Q: What surface does this 70-residue minibinder cover on its target, a tRNA (cytidine(34)-2'-O)-methyltransferase from Pseudomonadota?

Target: MGHSIDIALFEPQIPPNTGNILRLCANTQSHLHLIQPMGFEINEKTLKRAALDYITPNCYTIYPDIDTFLAKQIHKKIWCASTKANTPYHKIRYSPGNILLFGAETHGLPVNILKNYASIRIPMAPDQRSLNLSNSVAIILYHALYQNDFFNLR

Starting binder: QDEDELENFLDLLRFFLRVLRTMDRRYKRERGGSGSSGSPILFDDEEFKRLRRELRERIRAIRREIRELQ

A: It covers two short target helices, Asp67 to Lys72 and Asn112 to Asn116, a strand ending at Tyr63, and loop residues including Pro64, Ile74 and His75. The binder's first helix lies across both target helices, while its loop and second helix gather around the target's Lys72 and Ile74. Structures and binding effects here all come from computation, with nothing measured in a laboratory. Each variant is compared with the template, the best design so far.

Q: What does E47D+E54Q+L55D do?

A: It ranks far lower, with no reliable placement on the target. In the template's second helix, Glu47 forms a salt bridge with the target's Lys72, Glu54 lies against Ile74 and His75, and Leu55 touches Ile74. A charge beside that isoleucine may be costly, but the three effects cannot be separated.

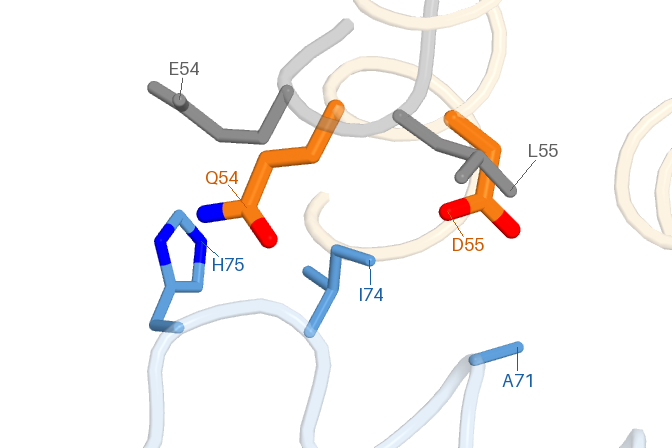
E54Q+L55D overlaid on the template's pose near Ala71, Ile74 and His75, with old side chains gray, new ones orange and target residues blue. Here and below, any dashes link polar atoms that lie close in one sampled model; the text goes by what most predictions agree on, which may be fewer bonds.

Q: And F15L+L51M+L55I?

A: This also ranks far lower, and its position is uncertain. The binder's Phe15 spans the target's Leu70, Asn112, Ile113, Asn116 and Tyr117, a patch that leucine may fill less well. The binder's Leu51, against the target's Lys72, and Leu55, against Ile74, change too, so the cause is unresolved.

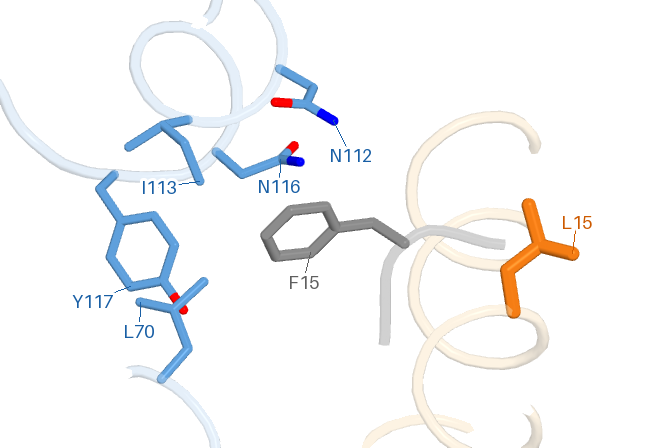
F15L overlaid on the template's pose, among the target's Leu70, Asn112, Ile113, Asn116 and Tyr117.

Q: How about D11T+P40Y+L51R?

A: The variant ranks far lower and finds no convincing fit. It removes the carboxylate of binder Asp11 that pairs with the target's Lys115, and position 51 brings a positive charge near the target's Lys72. Either could hurt, as could replacing the binder's loop residue Pro40, although it has no consistent target contact.

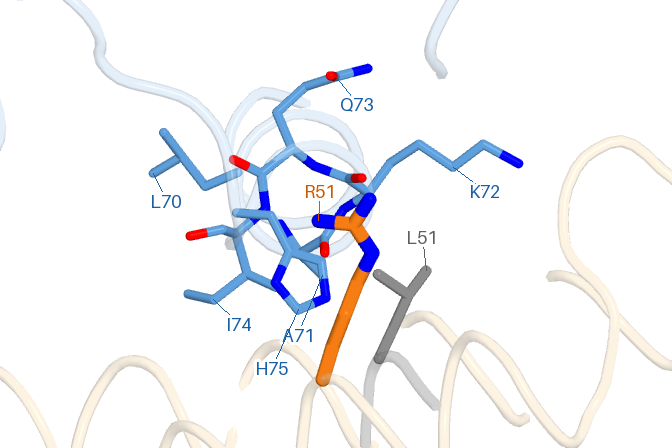
L51R overlaid on the template's pose, beside target residues Leu70 through His75.

Q: What happens with E47D alone?

A: It ranks far lower, without a dependable binding mode. Aspartate keeps the charge but is one carbon shorter, so the binder's Glu47 probably needs its length to lie along the target's Lys72 and form the salt bridge.

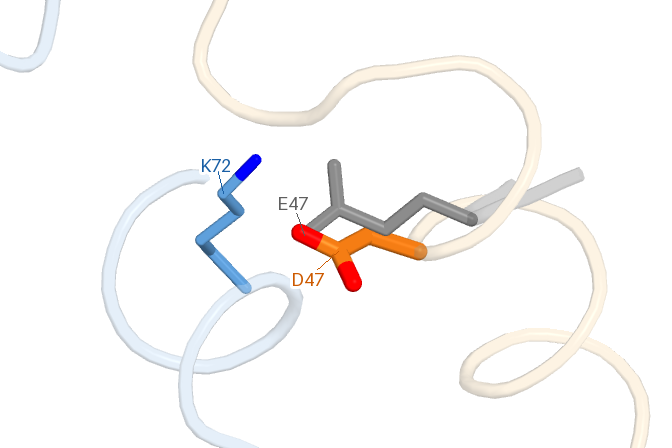
E47D overlaid on the template's pose, next to the target's Lys72.

Q: What about T22G, in the first helix?

A: The ranking is far lower, and the complex is poorly defined. The binder's Thr22 touches and hydrogen-bonds to the target's Asp67. Glycine offers no side chain for either role and may also loosen the helix.

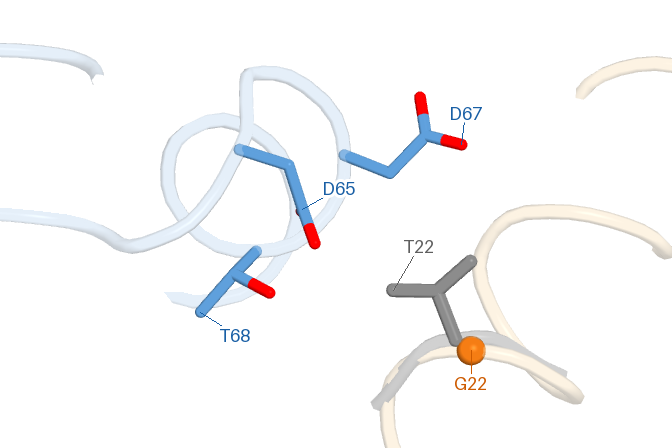
T22G overlaid on the template's pose, near the target's Asp65, Asp67 and Thr68.

Q: How does D11W+V19I+T22K fare?

A: It ranks far lower, with no trustworthy arrangement. The binder gives up Asp11's partnership with the target's Lys115 and Thr22's hydroxyl beside Asp67. Its Val19, nestled against the target's Asp67, Leu70 and Ala71, also grows. Lost polar contacts and crowding are both plausible causes.

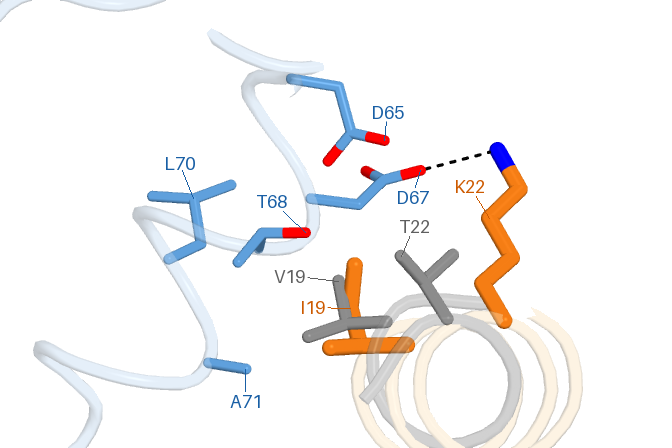
V19I+T22K beside the target's Asp65, Asp67, Thr68, Leu70 and Ala71.

Q: And R18S?

A: Serine there ranks far lower and leaves the docking uncertain. The binder's Arg18 rests against the target's Asp67 and forms a salt bridge with it, which a short, neutral side chain cannot reproduce.

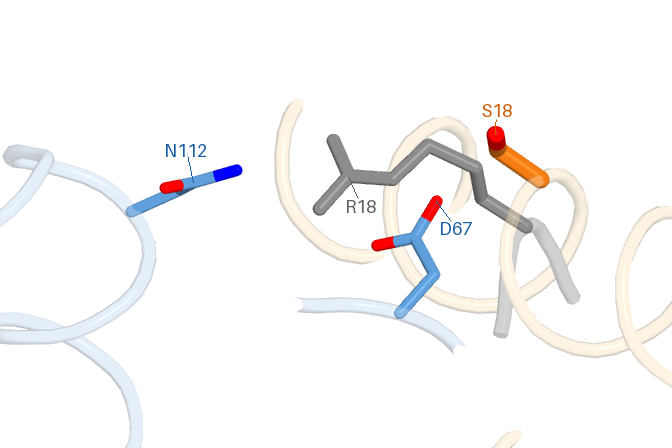
R18S with the target's Asp67 and Asn112.

Q: What comes of F15L+T22F+E47Q?

A: This ranks far lower, with no settled position. The binder loses its aromatic ring by the target's Leu70 and Ile113, its hydroxyl by Asp67 and its negative charge by Lys72. With all these gone together, no single mutation can be blamed.

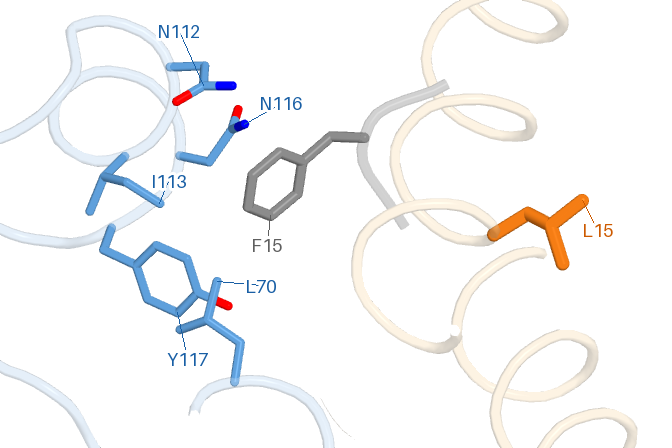
F15L overlaid on the template's pose, facing the target's Leu70, Asn112, Ile113, Asn116 and Tyr117.

Q: What about N8R+D11W+L42P?

A: The variant ranks far lower and cannot be placed reliably. The binder's Asn8 only grazes the target's Lys115, and arginine there adds a like charge just as Asp11's opposite charge disappears. In the binder's loop, Leu42 touches the target's Pro64 and makes a backbone hydrogen bond to Lys72, an arrangement proline might distort.

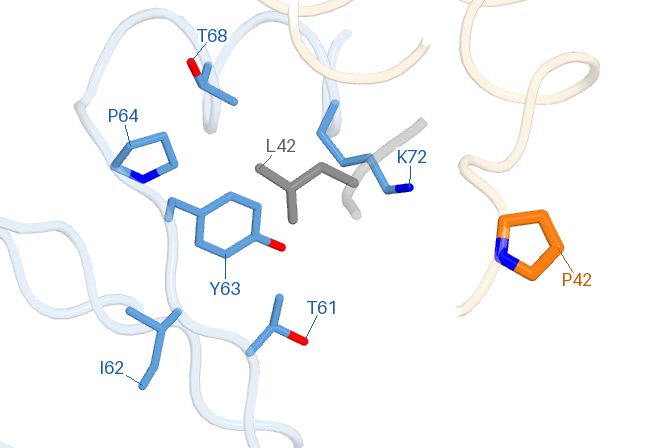
L42P overlaid on the template's pose, near the target's Tyr63, Pro64, Thr68 and Lys72.

Q: What does L51N do?

A: It ranks far higher and becomes the template. The binder's Leu51 simply leans on the target's Lys72, whereas Asn51 hydrogen-bonds to the backbone of Ala71 and Lys72, hydrogen-bonds to His75 and touches Ile74. The binder's Arg50 also gains contact with His75. Backbone groups at the end of a helix often lack partners, and a compact amide probably satisfies these as leucine cannot.

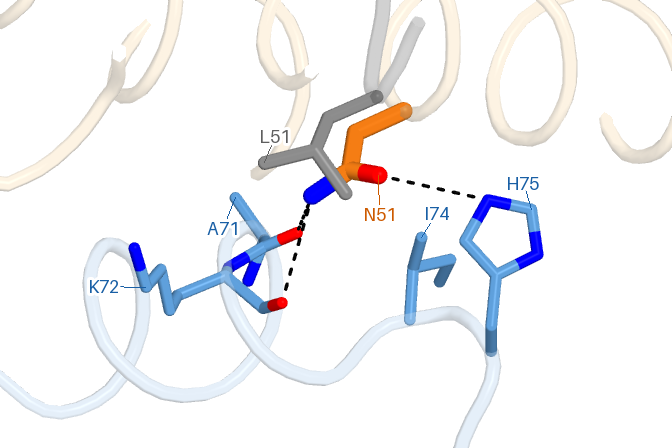
L51N with the target's Ala71, Lys72, Ile74 and His75.

Q: With that in place, what about T22A?

A: It ranks far lower, and the binding mode becomes unclear. The binder's Thr22 still hydrogen-bonds to the target's Asp67 in this template. Alanine suits a helix but has no hydroxyl, which suggests that the bond matters here.

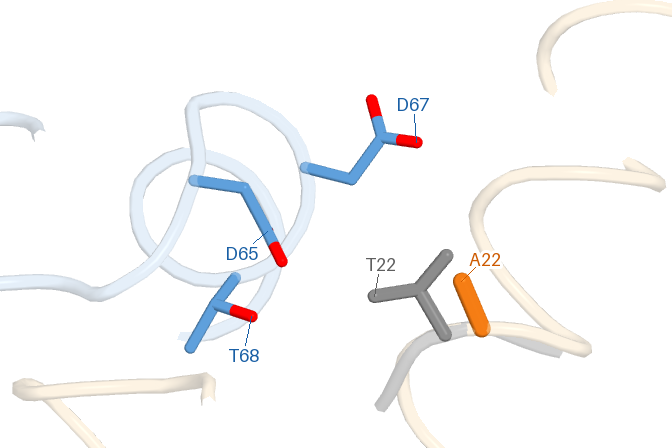
T22A overlaid on the template's pose, near the target's Asp65, Asp67 and Thr68.

Q: And R26F?

A: Phenylalanine ranks far lower, with no credible fit. The binder's Arg26 lies against the target's Pro64. An aromatic ring could also sit against proline, so that contact does not explain the drop.

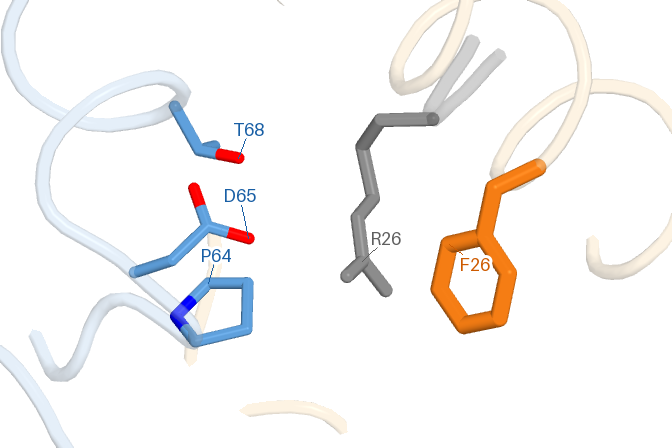
R26F overlaid on the template's pose, near the target's Pro64, Asp65 and Thr68.

Q: How does L55I do by itself?

A: It ranks far lower and lacks a well-defined placement. The binder's Leu55 meets the target's Ile74. Isoleucine is the same size but branches closer to the backbone, which may spoil the fit or strain the second helix.

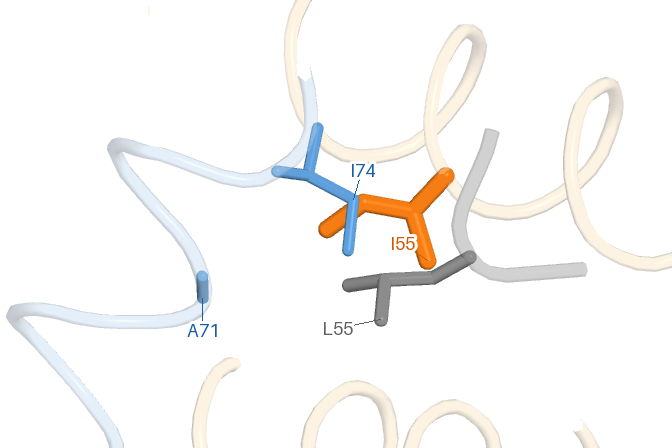
L55I beside the target's Ala71 and Ile74.

Q: What about R18K+T22A+R26F?

A: Together they rank far lower, and the complex is unresolved. Lysine keeps the charge of binder Arg18 facing the target's Asp67, with less reach. The other mutations, facing Asp67 and Pro64, each cause a large drop alone on this template, so little can be learned about lysine.

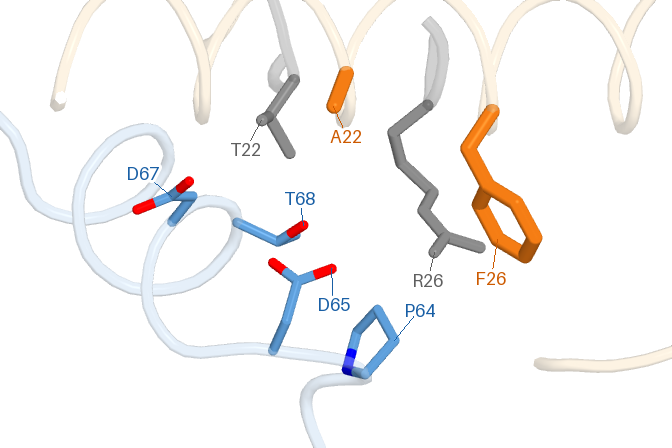
R26F+T22A overlaid on the template's pose, near the target's Pro64, Asp65, Asp67 and Thr68.

Q: And M23L?

A: This one ranks higher and is carried forward alongside L51N. The binder's Leu23 covers the target's Ala71, as methionine does. Nearby, binder Thr22 loses its hydrogen bond to the target's Asp67, binder Arg26 leaves Pro64, and both now touch Thr68. The less flexible leucine may seat the first helix a little differently, though the contacts give no clear reason for the gain.

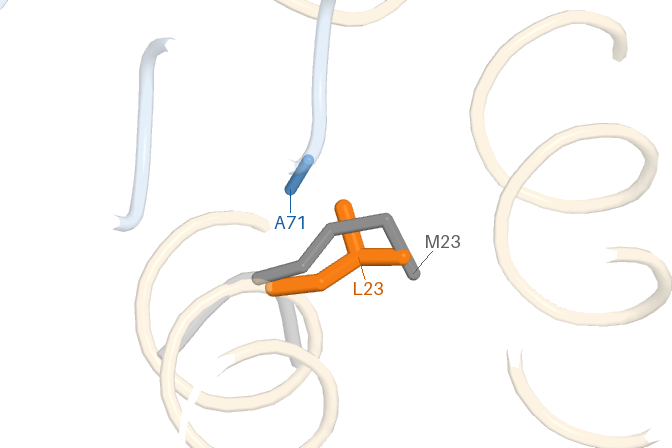
M23L next to the target's Ala71.

Q: What does L42F do in the loop?

A: It ranks far lower, with the binder's position in doubt. In this template, the binder's Leu42 engages the target's Lys72 through a backbone hydrogen bond. Phenylalanine could in principle keep that, so its bulk may instead disturb the loop.

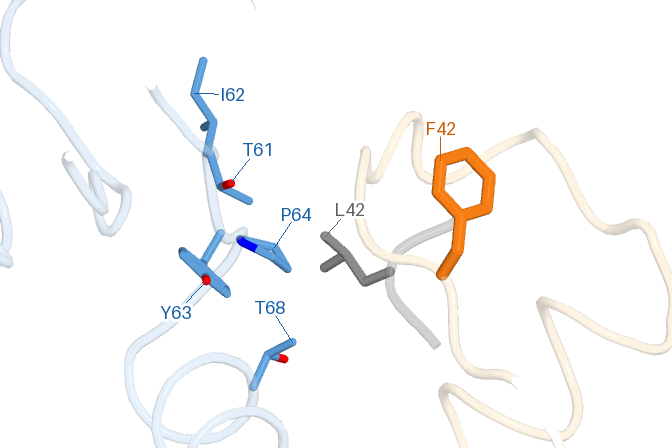
L42F near the target's Thr61, Ile62, Tyr63, Pro64 and Thr68.

Q: How about L12K+T22A+R50S?

A: The combination ranks higher, and all three mutations join the template. The binder's Lys12 hydrogen-bonds to the target's Asn116, and Ser50 to His75, where the old side chains only touch those residues. Binder Ala22 keeps contact with the target's Asp67 but loses Thr68, and binder Leu42 gains Tyr63. Alanine may be tolerable now because the Thr22 hydrogen bond is already gone after M23L, or the other mutations may offset its cost. None can take the credit alone.

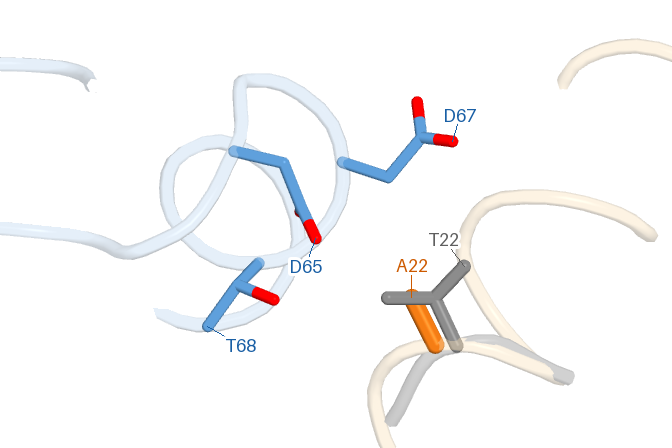
T22A near the target's Asp65, Asp67 and Thr68.

Q: What happens with R18K+R26F+L42A?

A: It ranks far lower. The binder's Lys18 makes no lasting contact, so the salt bridge to the target's Asp67 is lost. Binder Ala42 keeps the backbone bond to Lys72 but loses Tyr63. Binder Phe26 does rest against the target's Pro64 and Thr68, which arginine only brushes. Elsewhere, binder Phe43 leaves the target's Ala71, Glu47 no longer lies along Lys72, and Asn51 loses its bond to the Ala71 backbone. These losses probably outweigh the ring's added contact.

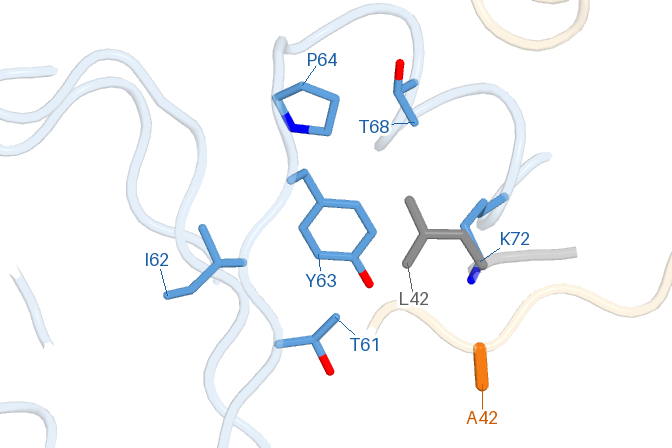
L42A near the target's Tyr63, Pro64, Thr68 and Lys72.

Q: And L55I on this template?

A: Again it ranks far lower, with no reliable docking. The binder's Leu55 still meets the target's Ile74, and the same result on two templates suggests that shape matters here beyond being hydrophobic.

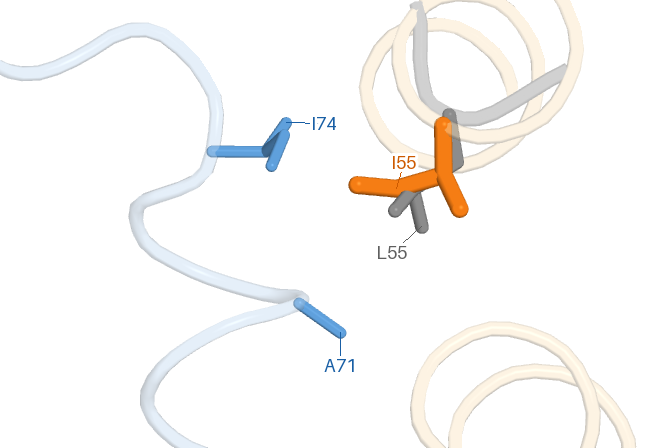
L55I overlaid on the template's pose, beside the target's Ala71 and Ile74.

Q: Which design is best overall?

A: The one carrying L12K+T22A+M23L+R50S+L51N. It ranks far higher than the start, and its interface is predicted with confidence.

Final binder: QDEDELENFLDKLRFFLRVLRALDRRYKRERGGSGSSGSPILFDDEEFKSNRRELRERIRAIRREIRELQ

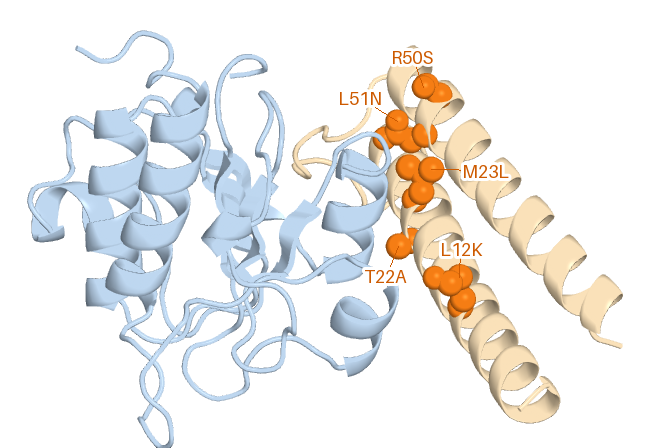
The whole final complex, with the target pale blue, the binder pale orange and side chains that differ from the start as orange spheres.

Q: What does this target want from a binder?

A: The predictions favor a small polar amide at binder position 51, where asparagine reaches the target's His75 and the backbone of Ala71 and Lys72. They also favor long charged side chains: binder Arg18 for the target's Asp67, and Glu47 for Lys72. Among hydrophobic residues, they prefer leucine at binder position 23 against the target's Ala71, at 55 against Ile74, and at 42 in the loop by Tyr63.

The modelled interface also rests on binder Phe15 across the target's Leu70 and Ile113, Val19 and Phe43 around Ala71, Asp11 at Lys115, and Glu54 and Arg58 at Ile74, though none is changed alone. The hydrogen bonds from binder Lys12 and Ser50 are supported only as part of a combination.

The predictions argue against shortening the binder's Arg18 or Glu47, putting isoleucine at 55, or placing phenylalanine at 26 or 42. Removing the hydroxyl at binder position 22 is disfavored while it bonds to the target's Asp67, so mutations there need judging in the context of their template.